Biochemist: The target is UPF0234 protein A7sIIA15_00760 from Actinomycetota, possibly just one domain of it.

Target sequence: MAADASFDVTSKIDRMELDNAINQAIREIDTRFDFKNTGSKIELEGEKVLIEADTEERAKAALDVVKDKMIKRGVSLKHLDAGAPQLSGKIYKIAAPLKEGISTENAKKIAKLVRDEGPKSVKTQIQGDELRVTSKSRDDLQATMAMIKDGGWDFAVQFTNFR

Starting minibinder: SEEERRLMSFGGMDGFYASIRPFLSDEDARLYRSLGEEGRRRFYREFLRLYEEYMRTPGPDEERLRRLFREALRRAEELLREARR

The predicted pose of the binder on its target:
Amino acid sequence: MAADASFDVTSKIDRMELDNAINQAIREIDTRFDFKNTGSKIELEGEKVLIEADTEERAKAALDVVKDKMIKRGVSLKHLDAGAPQLSGKIYKIAAPLKEGISTENAKKIAKLVRDEGPKSVKTQIQGDELRVTSKSRDDLQATMAMIKDGGWDFAVQFTNFR
Amino acid sequence: SEEERRLMSFGGMDGFYASIRPFLSDEDARLYRSLGEEGRRRFYREFLRLYEEYMRTPGPDEERLRRLFREALRRAEELLREARR
Repeated sequence: MAADASFDVTSKIDRMELDNAINQAIREIDTRFDFKNTGSKIELEGEKVLIEADTEERAKAALDVVKDKMIKRGVSLKHLDAGAPQLSGKIYKIAAPLKEGISTENAKKIAKLVRDEGPKSVKTQIQGDELRVTSKSRDDLQATMAMIKDGGWDFAVQFTNFR
Repeated sequence: SEEERRLMSFGGMDGFYASIRPFLSDEDARLYRSLGEEGRRRFYREFLRLYEEYMRTPGPDEERLRRLFREALRRAEELLREARR
């Protein structure tokens, strides 16, 4: 029996590019005239980006610098779940957890789109934090990938493991 | 665009102006305000171009920043005159 064609839908950060983006943001904060003496700080701590500044406006500005560098490095902002600035003593802080993996809930949304609007030959299977998409028809598989790519999700998607 | 994303990180044109105002003489501030929206955006673009060179030199220097903003202002005014011909 011939094997079906397949690809995986994933949601994973390119960690090298994220590190590059964060470092570029730190360098800009350290040199930009309007951040001088604002207490502004950017840190990547484990699975979250931490931002501090002496005002809410400076904290938000630093977050915008991080976002700019992520875009320039091709790291989707959908991987970043920035919270509102929170005052702690005299310092405003933003915690922005990094989001990876496709949750079961989100995998079900993709599966529903494929089932309801995709070619009949295409099957999906939830595999941990990824979704496998298979079909006997390579044309149908390609059409389904395009449909998923254009699905307007609030989480980042990438396609890997093409067979 | 990168230009727009960087402007957002300054707080938009209003936030950007608030950040630079301490480095402008009263006369230059009046000129900036008189440029209109197009002229102020041209000023911002000229600032970005000149600021790249500023960042390559050692440490911020208030006098260098004042010269940078004045030069960006002159260039924006010149470009507006050229565009209106």

All structures and changes in binding discussed here are computed predictions, not laboratory measurements.

The first candidate changes the binder's phenylalanine 10 to aspartate. What happens?

Structural biologist: That is predicted to be very harmful. Phe10, in the first helix, rests against the target's Arg32, Phe33 and Asp34, and with aspartate no reliable complex emerges. Losing the ring and putting a negative charge near Asp34 probably both cost something.

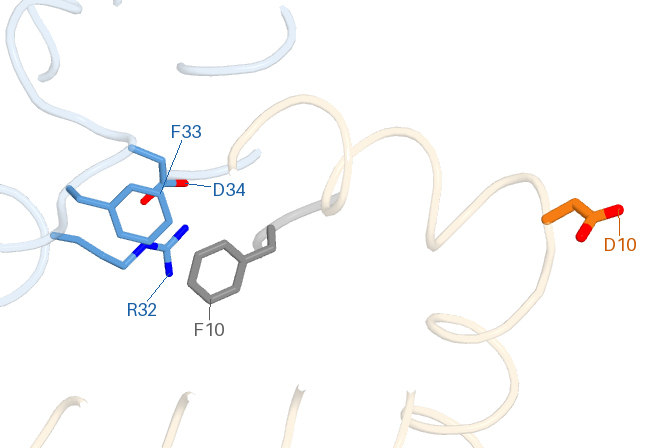
Phenylalanine 10 to aspartate, overlaid on the parent's pose near target Arg32, Phe33 and Asp34, with the old side chain gray, the new one orange and target residues blue. Only one of the repeated predictions is pictured each time, with dashes for its possible hydrogen bonds; only those that persist from model to model count as bonds in the text.

Biochemist: What about glutamate 2 to aspartate, arginine 5 to histidine and phenylalanine 23 to alanine together?

Structural biologist: Predicted affinity is much lower. In the first helix, Glu2 forms a salt bridge with target Lys72, while Arg5 forms one with Asp68 and lies against Ile71. Phe23, in the second helix, meets target Phe33. All the replacements have less reach, but the binder's placement becomes uncertain and I can't apportion the blame.

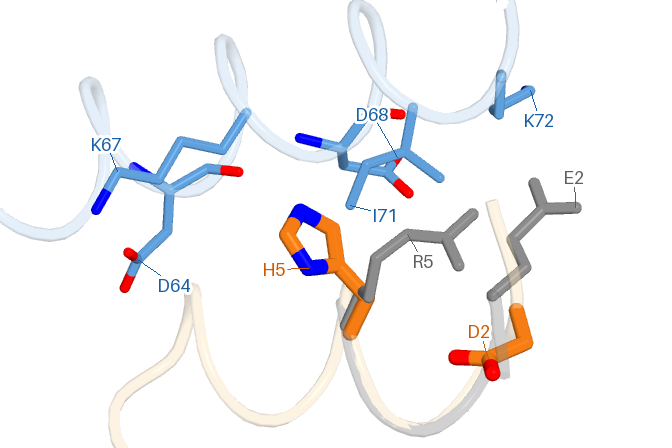
Glutamate 2 to aspartate and arginine 5 to histidine, overlaid on the parent's pose near target Asp68, Ile71 and Lys72.

Biochemist: And phenylalanine 47 to tyrosine, in the binder's fourth helix?

Structural biologist: It is computed to be strongly unfavorable. Phe47 is among the largely nonpolar side chains surrounding target Phe33. An added hydroxyl might be awkward there, but without a dependable pose the contacts can't explain the loss.

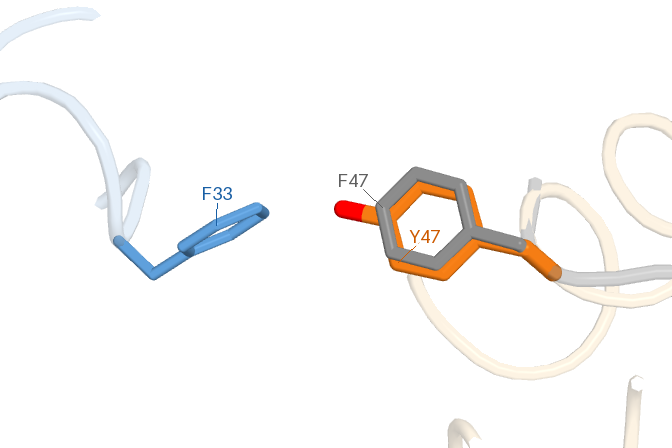
Phenylalanine 47 to tyrosine, overlaid on the parent's pose beside target Phe33.

Biochemist: How does glutamate 2 to histidine fare alone?

Structural biologist: Predicted affinity is lower. Glu2 sits near the like charge of target Asp68, but it leans on Lys72 and pairs with its charge. Histidine gives up that partner and only grazes Asp68, which plausibly outweighs any relief from repulsion.

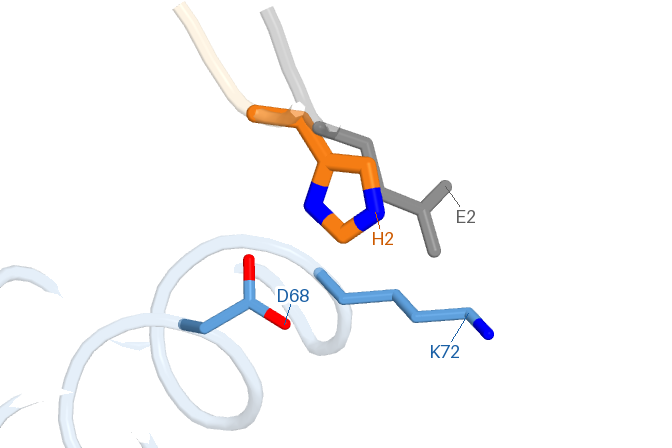
Glutamate 2 to histidine, with target Asp68 and Lys72.

Biochemist: Serine 19 to alanine, in the binder's second helix?

Structural biologist: That is predicted to be harmless, with no clear gain either. Both side chains touch target Phe33, so the hydroxyl appears dispensable. The parent sequence keeps serine.

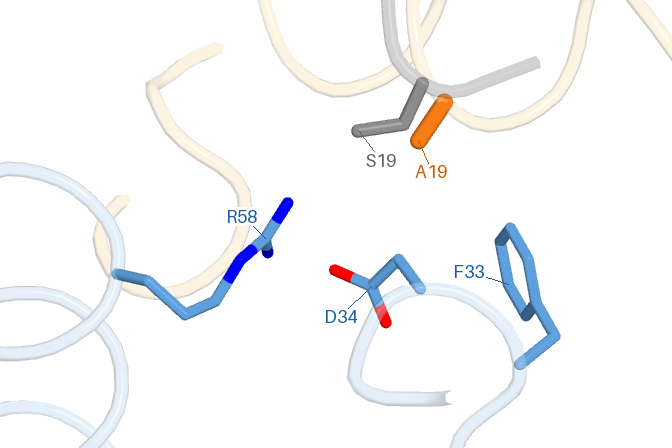
Serine 19 to alanine, with target Phe33, Asp34 and Arg58.

Biochemist: Suppose we combine arginine 5 to tyrosine, phenylalanine 47 to tyrosine and glutamate 77 to arginine.

Structural biologist: The combination is predicted to be helpful, and it becomes the parent sequence. Tyr5 gives up the salt bridge to target Asp68 but spreads across Lys67, Asp68, Ile71 and Leu77, a patch where nonpolar side chains and the lysine's hydrocarbon stem could suit a ring. Tyr47 still meets target Phe33. Binder position 77, in the fifth helix, has no consistent contact before or after.

Elsewhere, the binder's Arg6 gains contact with target Asp68 and its Ser9 with Ala61, while Glu2 loses its salt bridge to Lys72. This candidate can't assign credit to any one substitution, but it shows that Tyr47, so costly alone, can be accommodated in a different sequence.

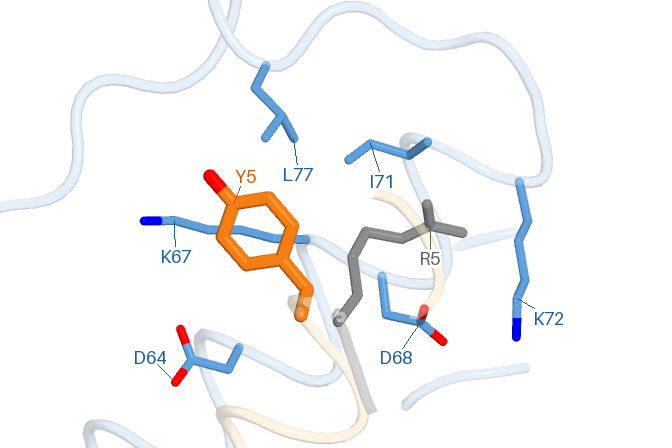
Arginine 5 to tyrosine, with target Lys67, Asp68, Ile71 and Leu77.

Biochemist: From that parent, what does arginine 6 to glutamate do?

Structural biologist: It is computed to be highly unfavorable. Arg6, in the first helix, forms a salt bridge with target Glu28 and lies along Asp68. The variant has no trustworthy pose. The target's nearby Lys69 and Lys72 might welcome a negative charge, but I infer that the acidic neighbors matter more.

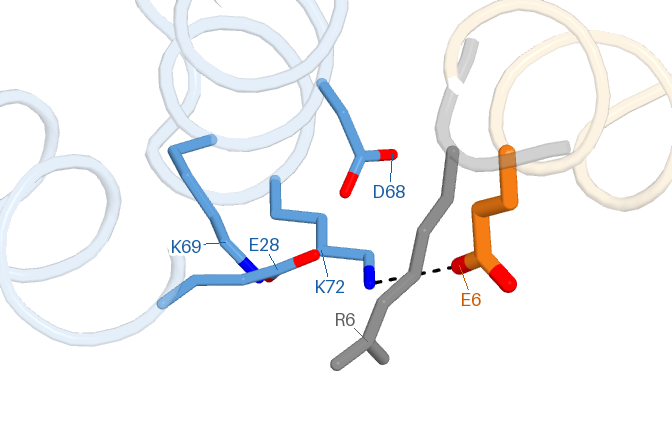
Arginine 6 to glutamate, with target Glu28, Asp68, Lys69 and Lys72.

Biochemist: And glutamate 2 to glutamine?

Structural biologist: Predicted affinity is essentially unchanged. In this parent, Glu2 rests on target Ile71 without a salt bridge, and glutamine brushes the same residue more lightly. The negative charge seems to contribute little now. The substitution isn't carried forward.

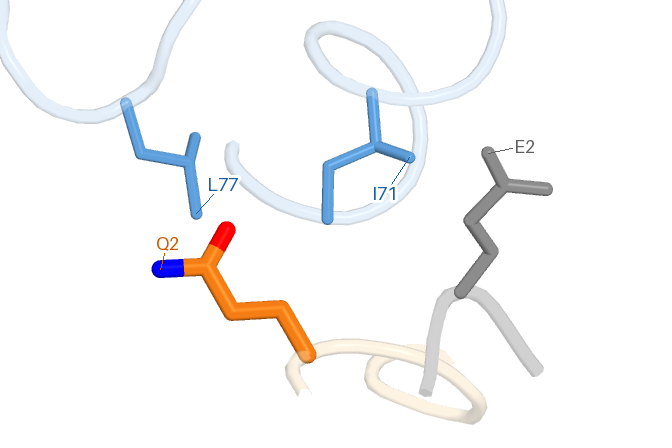
Glutamate 2 to glutamine, with the parent overlaid on the new pose near target Ile71 and Leu77.

Biochemist: What about glutamate 2 to arginine?

Structural biologist: Predicted affinity is higher, and Arg2 joins the parent sequence. Where glutamate reaches only target Ile71, arginine lies against both Ile71 and Lys72. It forms no salt bridge, so the benefit may come from its long side chain covering more surface, even beside a positive lysine.

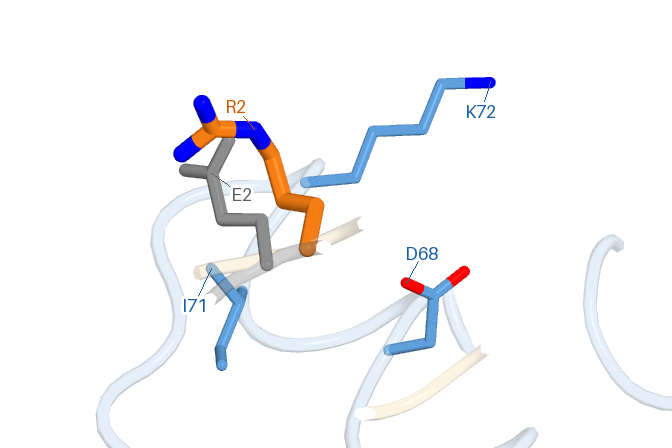
Glutamate 2 to arginine, with target Asp68, Ile71 and Lys72.

Biochemist: What if we now change tyrosine 5 to arginine, its starting identity?

Structural biologist: That is predicted to be very harmful. Tyr5 covers target Lys67, Asp68, Ile71 and Leu77, and with arginine the binder has no well-defined position. This isolates position 5: in the present sequence, the ring's broad contact appears more valuable than the chance of pairing with Asp68.

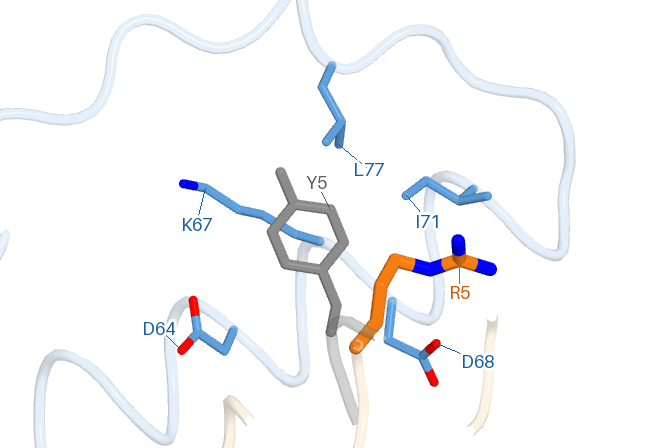
Tyrosine 5 to arginine, with target Lys67, Asp68, Ile71 and Leu77.

Biochemist: How about arginine 2 to threonine, tyrosine 5 to glutamine and phenylalanine 10 to glutamine?

Structural biologist: Together they are computed to be strongly unfavorable, and no convincing complex forms. The binder's Arg2 and Tyr5 cover the area around target Ile71, while Phe10 meets Arg32, Phe33 and Asp34. Smaller polar side chains probably thin out both patches, though their separate effects are unknown.

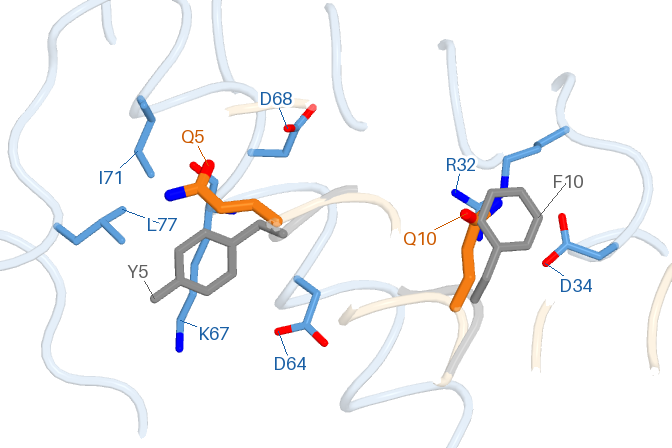
Tyrosine 5 to glutamine and phenylalanine 10 to glutamine, overlaid on the parent's pose near target Arg32, Asp34, Asp68 and Ile71.

Biochemist: Arginine 2 to asparagine, by itself?

Structural biologist: Predicted affinity is far lower. Asparagine keeps the contact with target Lys72 but loses Ile71. New contacts, from binder Ile20 to target Phe33 and from binder Tyr51 to target Arg32, don't compensate. Shorter reach is a plausible cause, although the contacts hardly explain so large a drop.

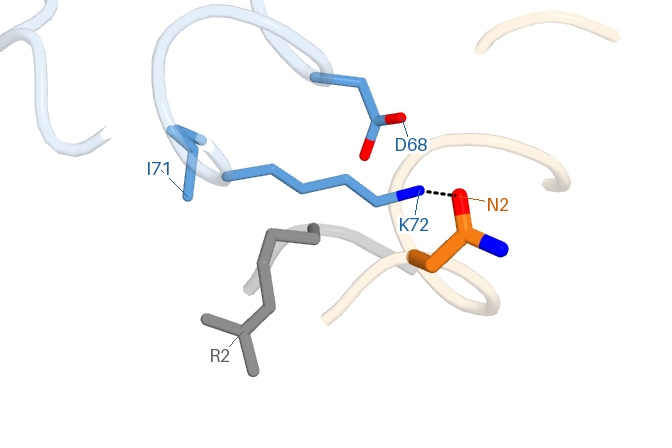
Arginine 2 to asparagine, with target Asp68, Ile71 and Lys72.

Biochemist: What happens with arginine 6 to leucine, phenylalanine 10 to tryptophan and tyrosine 51 to phenylalanine?

Structural biologist: The set is predicted to be very harmful. In this parent, Arg6 forms salt bridges with both target Glu28 and Asp68, which leucine cannot do. Tyr51, in the fourth helix, touches target Phe33 and hydrogen-bonds to the backbone of Thr31, and phenylalanine lacks the hydroxyl for that. Tryptophan may also crowd Phe10's site beside target Arg32. With the pose unresolved, any of these could be responsible.

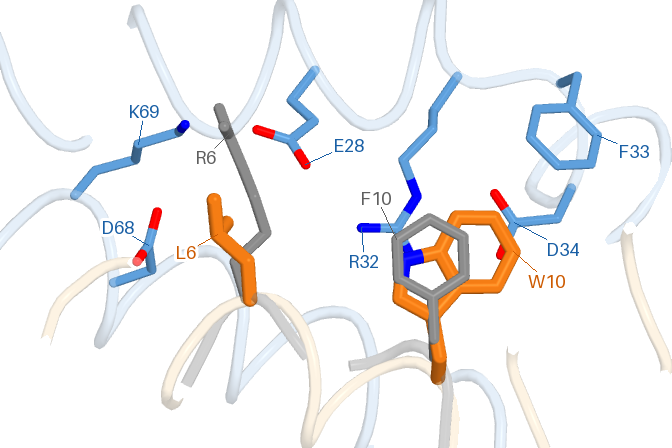
Arginine 6 to leucine and phenylalanine 10 to tryptophan, overlaid on the parent's pose near target Glu28, Arg32, Phe33 and Asp68.

Biochemist: And arginine 6 to glutamate with serine 9 to threonine and glutamate 52 to glutamine?

Structural biologist: Predicted affinity falls sharply, with no credible pose. Ser9, in the first helix, hydrogen-bonds to target Arg32 and fits against Ala61 and Asp64, where an extra methyl might be cramped. Glu52, in the fourth helix, only skims target Arg27. The charge reversal at position 6 was already damaging alone, so we learn little about the other substitutions.

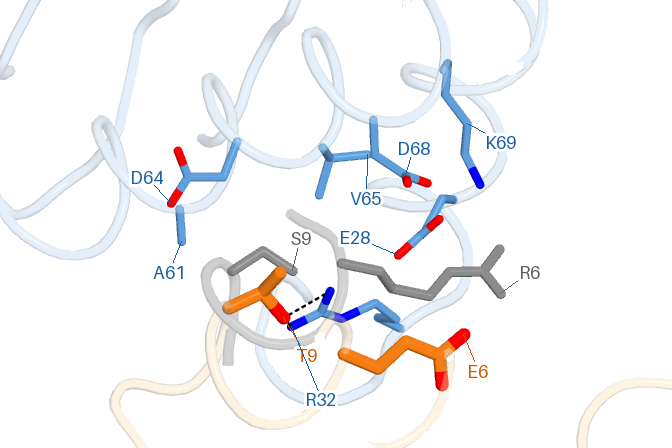
Arginine 6 to glutamate and serine 9 to threonine, with target Glu28, Arg32, Ala61, Asp64 and Asp68.

Biochemist: What about tyrosine 5 to arginine, arginine 6 to glutamate and methionine 8 to leucine?

Structural biologist: That is computed to be highly unfavorable, and the binder's placement is unreliable. It removes the ring over target Ile71 and the salt bridges to Glu28 and Asp68, through substitutions that each fared badly alone. Met8, also in the first helix, touches target Asp64, but leucine's effect can't be separated out.

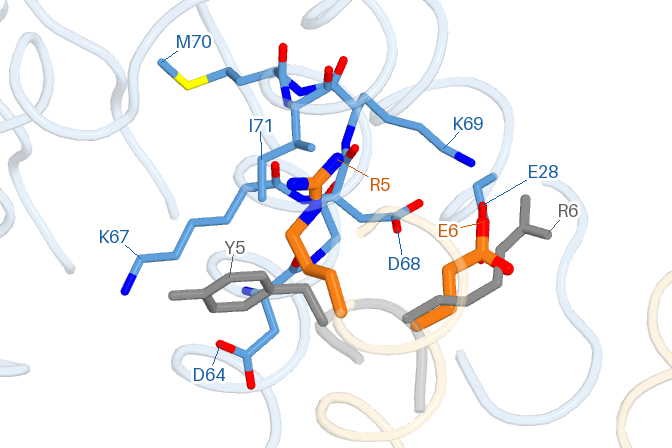
Tyrosine 5 to arginine and arginine 6 to glutamate, overlaid on the parent's pose near target Glu28, Lys67, Asp68 and Ile71.

Biochemist: And arginine 6 to phenylalanine?

Structural biologist: Predicted affinity is much lower. The ring still lies against target Glu28 and Asp68, but the salt bridges are gone. Binder Tyr51 also loses its hydrogen bond to target Thr31, while binder Met55 gains contact with that residue. Taken with the glutamate result, this suggests that position 6 needs positive charge and that bulk is no substitute.

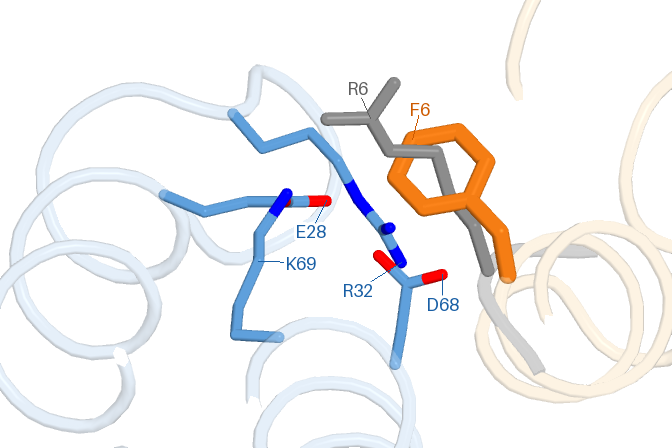
Arginine 6 to phenylalanine, with target Glu28, Arg32, Asp68 and Lys69.

Biochemist: Which design comes out best overall?

Structural biologist: The one carrying glutamate 2 to arginine, arginine 5 to tyrosine, phenylalanine 47 to tyrosine and glutamate 77 to arginine. Its predicted affinity is far higher than the starting design's, and its interface is modelled with confidence.

Final sequence: SREEYRLMSFGGMDGFYASIRPFLSDEDARLYRSLGEEGRRRFYREYLRLYEEYMRTPGPDEERLRRLFREALRRARELLREARR

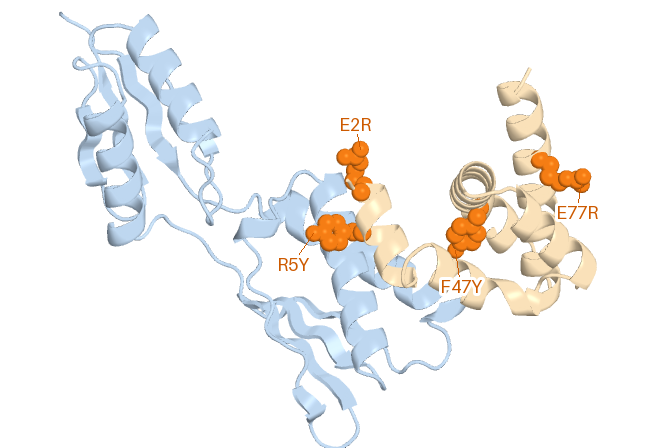
The whole final complex, with the target pale blue, the binder pale orange and side chains that differ from the start as orange spheres.

Biochemist: So what does this target want from a binder?

Structural biologist: Along the binder's first helix, the predictions favor a long arginine at position 2 against target Ile71 and Lys72, tyrosine at 5 across Lys67, Asp68, Ile71 and Leu77, and arginine at 6 pairing with Glu28 and Asp68. They also favor phenylalanine at 10 against target Arg32, Phe33 and Asp34.

The modelled interface encloses target Phe33 with the binder's Phe10, Phe23, Tyr47, Tyr51, Leu65 and Phe69, plus position 19, where serine or alanine serves. Binder Ser9 and Tyr51 supply hydrogen bonds to target Arg32 and Thr31, and binder Asp61 forms a salt bridge with target Lys36, though none of those bonds is tested in isolation.

The predictions argue against an acidic or uncharged side chain at 6, aspartate at 10, a short side chain at 2, and returning to arginine at 5. Tyrosine at 47 calls for caution, since it is computed to be unfavorable alone and appears in better designs only alongside Tyr5 and Arg77.